Binder variants against acyl-coenzyme A thioesterase PaaI

Target, bacterial acyl-coenzyme A thioesterase PaaI: MKNEATSKNLNLAQAVATEMHRLDKHSQYLGMQVKQISPGYAELSLVVREDMVNGLGICHGGVTFSLADTAFAFACNSRNHRTLALNCAITYSAPARIGDILTAVAQEQVLNGKTGVYDVVVSNQHNEKIAMFRGVSYRTRQQIVANITPN

Starting minibinder: GLEQKKKIKKLTKEIEKLFKQIKKKIEELEKTGKGKTFLRIAQSIYSYNVRYFNNEILGKPLTDKTRIKMLEDLKGDAQDLKKMVEEELKKVN

Folding the sequences together gives this model.
């Protein structure tokens, strides 16, 4: 019974993420891969390409932001409430370079009906922190995947 | 059917009225010079609701049943926003 409800919530989160990723040309263009999705949680990765860096081989902060923002979006929409981003802030803690594998892990910190707070940590393949991100979300009554009641 | 189209028309008019009321209250809040952070948030939510109404509900081929469900949900979202702005106006007045 408890496992049945957990499985349904997990399946819903994965279905929402599949639909969002299918429609998200930006995440596809940047080569983002969805690694793990569950309610209030998302893990995405990308590989830093040559066309993502400045003249010193350092990944542009906008790419790192896009990864963190996408992980935030998948996490906050994961319960099939179409959810708006109200505020996002990022702090960069280390450079990322050509060939780095960046992994963003978004975790729900608070969900108070309409409003949520999510933290995203971006790390490289050596588990060094590249950036820390906080998103504030606003849940609507609308759905991402039709005909499934949001929880 | 005719009954569903009547309900769509009614819900559409109700939502348009709610949007006018919300816009007026946001303008009232703006005139106070207070609540600037809240004001930006309320304006963002308002703009999203209006775009969703026009683009996703009115602007797409939907069955009448689906359109009614989306309109009912949006009416709730609009009512939620109106309440939020009304509460903020009470705080600043």

All structures and binding outcomes here are computed predictions, and none is measured in an assay.

Step 1. Binder mutation p.Asp80Tyr is evaluated for binding, and the predicted call is strongly unfavorable. Asp80, on helix 3, rests against target Lys114 and forms salt bridges with target Lys114 and Arg141. With tyrosine, the binder cannot be placed reliably, probably because a bulky neutral ring cannot pair with these positive charges. The start remains the running best.

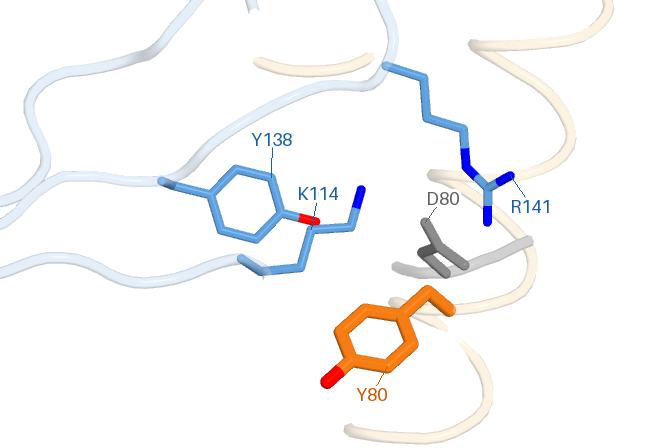
Close-up of p.Asp80Tyr laid onto the earlier pose, with the old side chain gray, the new one orange and target Lys114, Tyr138 and Arg141 blue. These views use one predicted model apiece and draw its polar contacts as dashes; some don't hold up in repeat predictions, and the text doesn't count them.

Step 2. Against the running best, p.Asp73Thr with p.Asp80Glu loses heavily on predicted affinity. Binder Asp73, also on helix 3, lies against target Arg141, but the variant has no dependable bound arrangement. Glutamate preserves the charge at 80, so its extra length, the loss of Asp73, or both may be responsible.

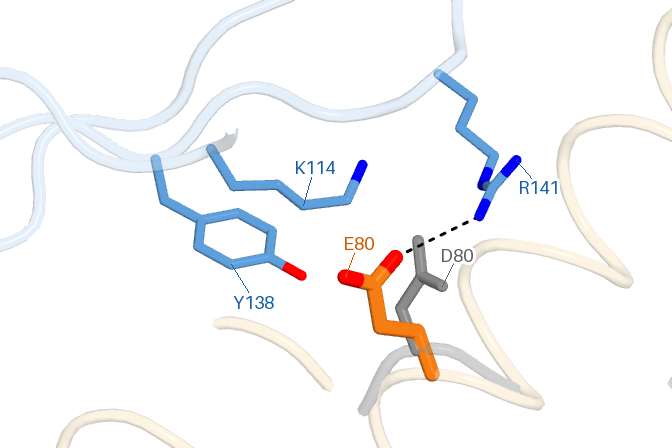
Close-up of p.Asp80Glu with target Lys114, Tyr138 and Arg141.

Step 3. For p.Ile41His, the predicted affinity flag is up. Both side chains sit against target Leu86 from helix 2, so that contact alone does not explain the gain. Elsewhere, binder Tyr52 reaches target Arg82 and binder Met70 gains a backbone hydrogen bond to target Gln142, while binder Asp77 loses its salt bridge to target Lys114. His41 is carried forward.

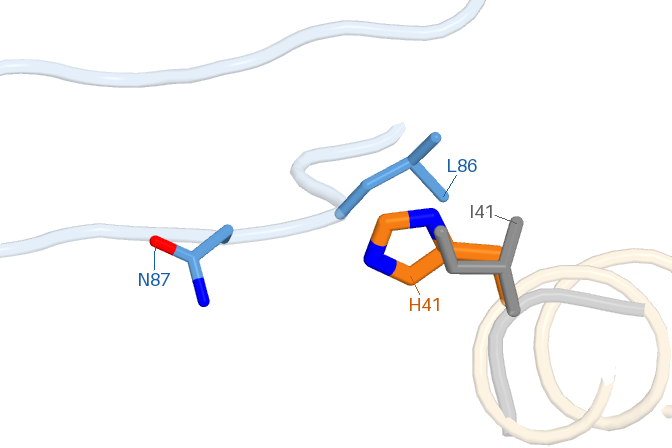
Close-up of p.Ile41His with target Leu86 and Asn87.

Step 4. The p.Tyr48His variant is modelled as a better binder than the running best. On helix 2, Tyr48 contacts target Arg82, Leu84 and Thr140. Histidine gives up Thr140 and hydrogen-bonds to target Gln142. Binder Asn49 and Asp77 also bond to Gln142, replacing Tyr52 and Met70 in that role. The smaller polar ring may allow a better arrangement around this amide. His48 is carried forward.

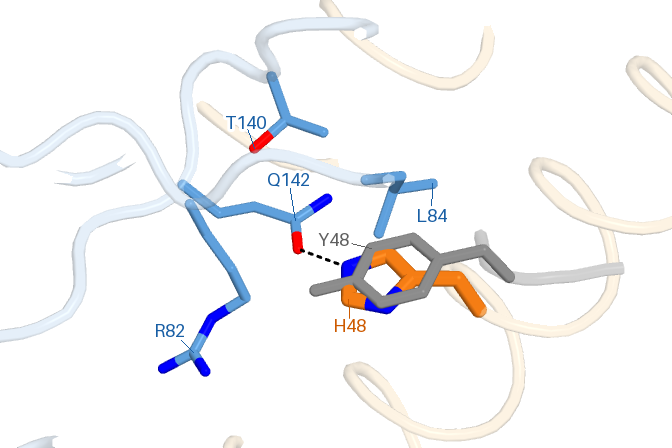
Close-up of p.Tyr48His with target Arg82, Leu84, Thr140 and Gln142.

Step 5. Introducing p.Lys69Thr with p.Asp80Pro is expected to lower binding sharply. No trustworthy complex emerges. Binder Lys69, on helix 3, only grazes target Gln143, whereas proline at 80 removes the salt-bridging acid and may distort the helix. Proline is the likelier cause, though it is not tested alone.

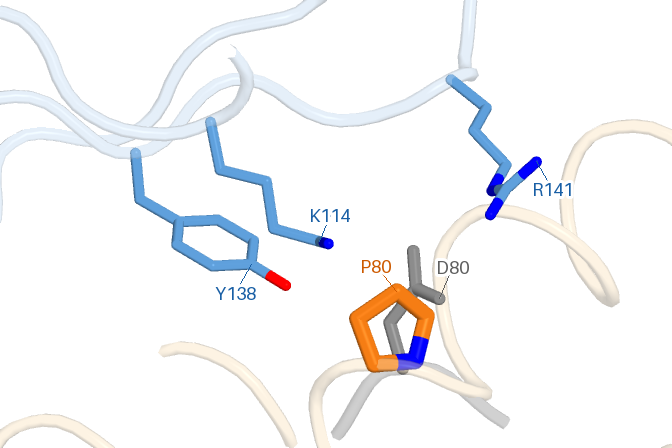
Close-up of p.Asp80Pro laid onto the earlier pose, with target Lys114, Tyr138 and Arg141.

Step 6. The p.Phe38Ala variant shows no real gain or loss in predicted binding. Neither residue at this helix 2 position holds a steady target contact, which probably explains the tolerance. Binder Met84 loses contact with target Tyr138 at no evident cost. The running best keeps Phe38.

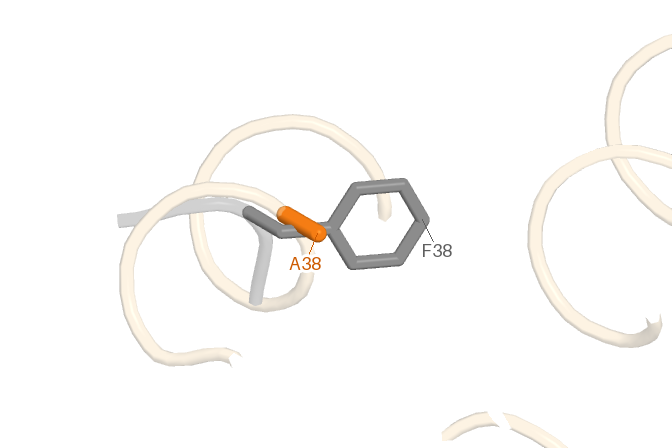
Close-up of p.Phe38Ala, with no target residue near enough to draw.

Step 7. Mutation p.Ala78Leu is evaluated for binding, and the computed call is neutral. Neither alanine nor leucine engages the target consistently from this helix 3 site, so the added hydrophobic surface seems to find no partner there. Ala78 stays.

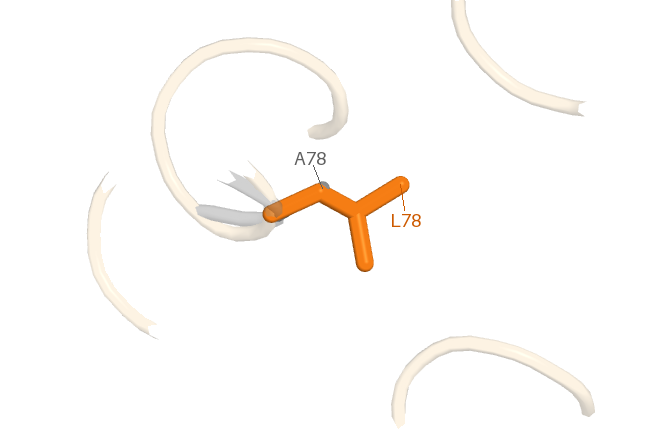
Close-up of p.Ala78Leu, with no target residue within drawing range.

Step 8. Against the running best, p.Asp80Trp loses by a wide margin on predicted affinity. Tryptophan cannot replace the salt bridges to target Lys114 and Arg141, and the binder's placement becomes uncertain. As with tyrosine, lost charge and added bulk are both plausible causes.

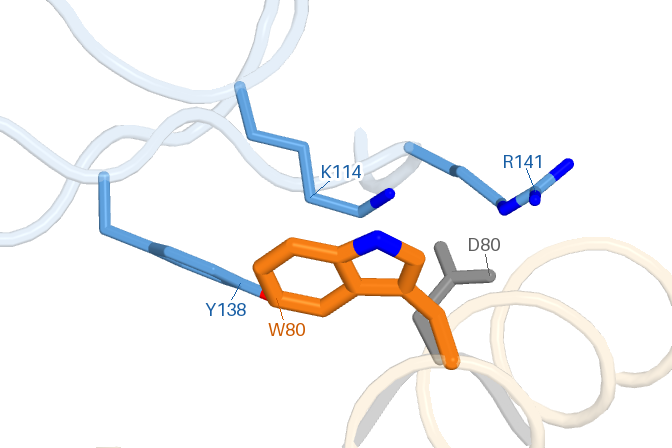
Close-up of p.Asp80Trp laid onto the earlier pose, with target Lys114, Tyr138 and Arg141.

Step 9. For p.His48Gln with p.Asp80Leu, the predicted affinity flag is far down. The binder gives up the ring that contacts target Arg82, Leu84 and Gln142, along with the acid at 80, and finds no convincing fit. Losing Asp80 could be enough, so the effect of Gln48 is unknown.

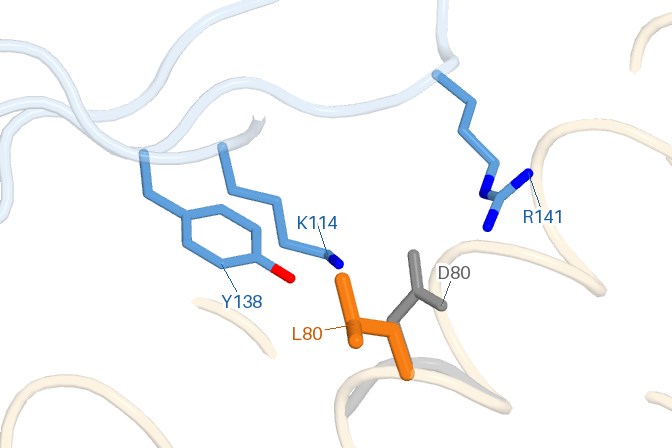
Close-up of p.Asp80Leu laid onto the earlier pose, with target Lys114, Tyr138 and Arg141.

Step 10. The variant with p.Tyr52Ile and p.Gly76Arg is modelled as a worse binder than the running best. On helix 2, Ile52 retains tyrosine's contacts with target Arg82 and Gln142. On helix 3, Gly76 only brushes target Arg141, while Arg76 presses against it and adds a backbone hydrogen bond, bringing like charges together. Binder His48, Asn49 and Asp77 lose their hydrogen bonds to target Gln142, though Met70 regains its own. Repulsion or the disrupted bonding may explain the decline, and neither mutation is isolated.

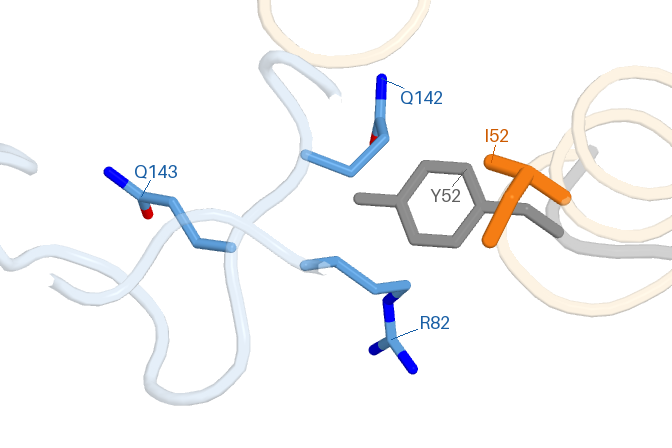
Close-up of p.Tyr52Ile with target Arg82, Gln142 and Gln143.

Step 11. Introducing p.Arg40Tyr with p.Tyr52Thr is predicted to lower binding greatly. Binder Arg40, on helix 2, hydrogen-bonds to the backbone of target Leu86, whereas Tyr40 makes no lasting contact. Binder Thr52 keeps target Gln142 but loses Arg82. Binder Ile45 leaves target Leu84, and binder His48 and Asn49 stop bonding to Gln142. New salt bridges, from binder Glu56 to target Arg82 and binder Asp77 to target Lys114, apparently cannot compensate. Either mutation could be responsible.

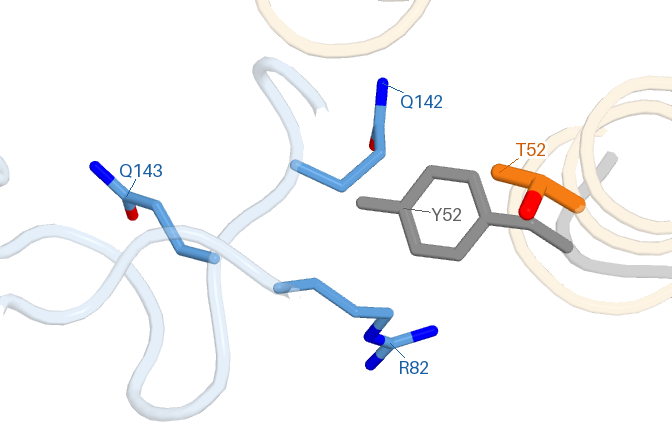
Close-up of p.Tyr52Thr with target Arg82, Gln142 and Gln143.

Step 12. The p.Lys69Gly variant brings essentially no gain and no loss in modelled binding. Lysine's faint touch on target Gln143 disappears, as does the contact of binder Tyr52 with target Arg82, suggesting that neither matters much. Lys69 stays.

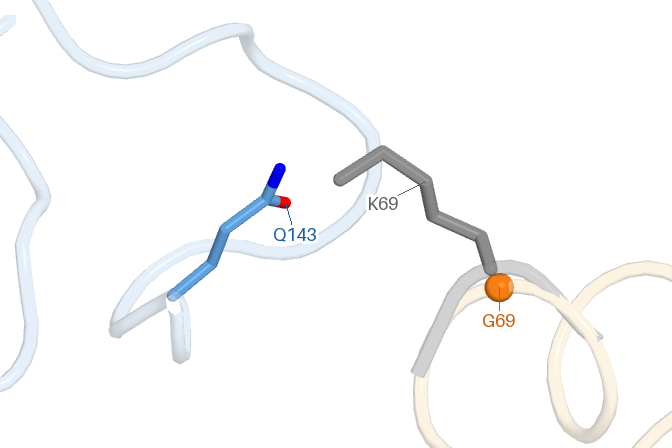
Close-up of p.Lys69Gly with target Gln143.

Step 13. The pair p.Ser44Ile and p.Lys91Arg is evaluated for binding, and the predicted call is favorable. On helix 2, Ser44 has no steady target contact, while Ile44 lightly touches target strand residues Leu84, Ala85 and Leu86. Position 91, on helix 3, stays out of the interface, and binder Tyr52 loses target Arg82. Extra hydrophobic cover over the strand is a plausible explanation, but the mutations are not separated. Both are carried forward.

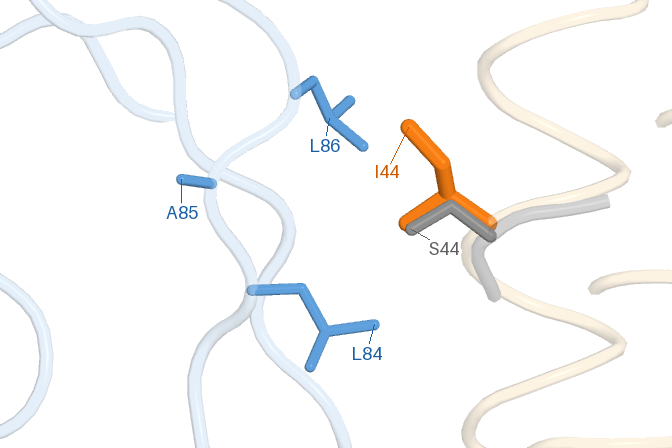
Close-up of p.Ser44Ile with target Leu84, Ala85 and Leu86.

Step 14. Against the running best, p.Arg40Gly with p.Asp80Pro loses badly on computed affinity. Binder Arg40 now only skims target Leu86 and Asn87, and glycine loses even that. Binder Pro80 still touches target Lys114, but the salt bridges to Lys114 and Arg141 are gone. Their loss probably contributes, and both new residues tend to weaken helices.

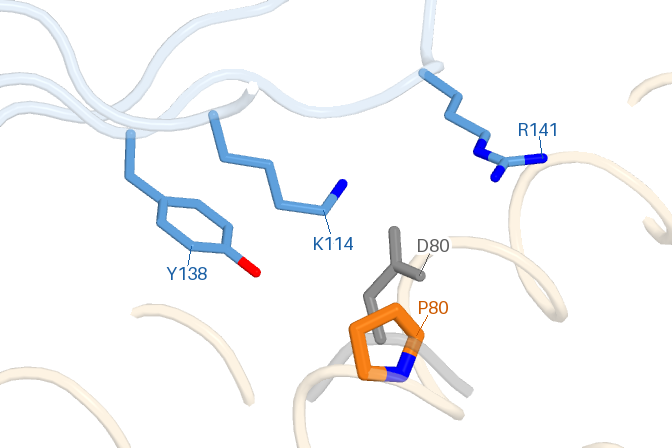
Close-up of p.Asp80Pro with target Lys114, Tyr138 and Arg141.

Step 15. For the reversion p.His41Ile, the predicted affinity flag is steeply down. In the running best, His41 lies against target Leu86 and hydrogen-bonds to its backbone. Isoleucine contacts target Leu86 and Tyr138 but cannot make that bond. Binder His48 loses target Arg82 and its bond to Gln142, and binder Tyr52 also leaves Gln142. New contacts, from binder Ile44 to target Leu84 and binder Asp73 to target Gln142, do not make up the difference. Together with step 3, this suggests that the site prefers a polar ring to a purely hydrophobic group.

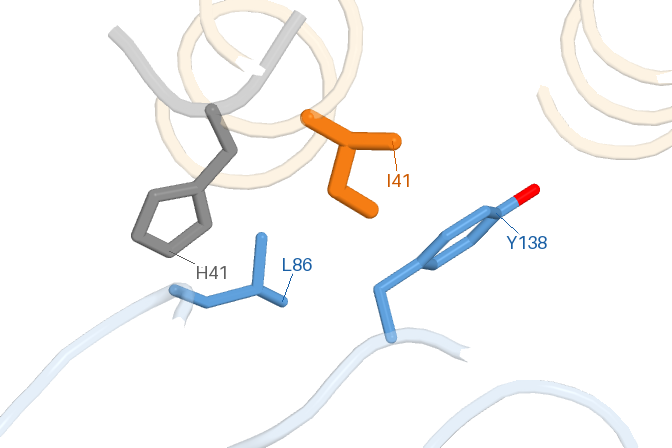
Close-up of p.His41Ile with target Leu86 and Tyr138.

Step 16. The variant with p.Ile45Leu and p.His48Leu is modelled as a far worse binder than the running best. On helix 2, Ile45 spans target Leu84, Leu86 and Tyr138, while Leu45 misses Leu86. Binder Leu48 touches target Leu84 and Gln142 but loses histidine's Arg82 contact and hydrogen bond. Binder Asp77 also stops bonding to Gln142. Poorer shape matching and lost polar contacts may both contribute.

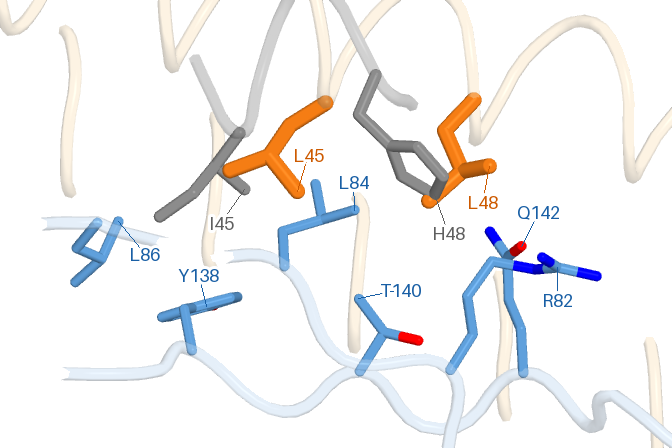
Close-up of p.His48Leu and p.Ile45Leu with target Arg82, Leu84, Leu86, Tyr138, Thr140 and Gln142.

The overall best is the step 13 design, carrying p.Ile41His, p.Ser44Ile, p.Tyr48His and p.Lys91Arg. It is predicted to bind far better than the start, and its interface is modelled with confidence.

Final sequence: GLEQKKKIKKLTKEIEKLFKQIKKKIEELEKTGKGKTFLRHAQIIYSHNVRYFNNEILGKPLTDKTRIKMLEDLKGDAQDLKKMVEEELKRVN

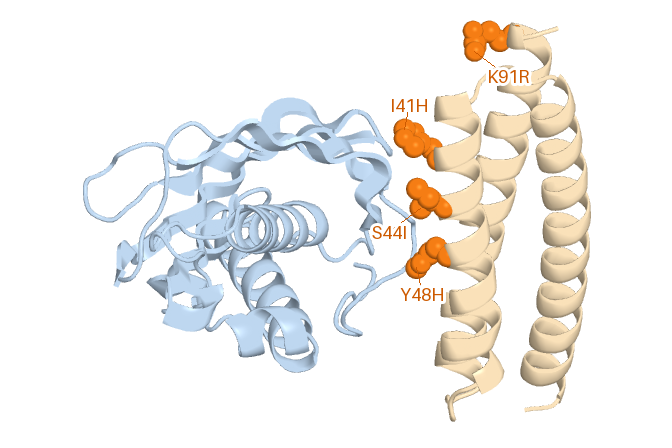
The whole final complex, with the target pale blue, the binder pale orange and side chains that differ from the start as orange spheres.

On binder helix 2, the predictions favor histidine at 41 to hydrogen-bond with the backbone of target Leu86, and histidine at 48 to join binder Asn49 and Asp77 in bonding to target Gln142. Between them, Ile45 covers target Leu84, Leu86 and Tyr138, and a hydrophobic residue at 44 may help. Binder Tyr52 rests against target Gln142. The evidence at 44, 45 and 52 comes only from paired mutations.

On helix 3, the predictions favor acids facing the target's basic loops: binder Asp80 pairs with target Lys114 and Arg141, while binder Asp77 and Asp73 also engage Arg141. Binder Met84 touches target Tyr138, though that contact appears dispensable, and the single mutations at 38, 69 and 78 make little difference. The predictions argue against replacing Asp80, since every variant lacking it fares far worse. They also disfavor purely hydrophobic replacements for the interface histidines and, more tentatively, positive charge beside target Arg141.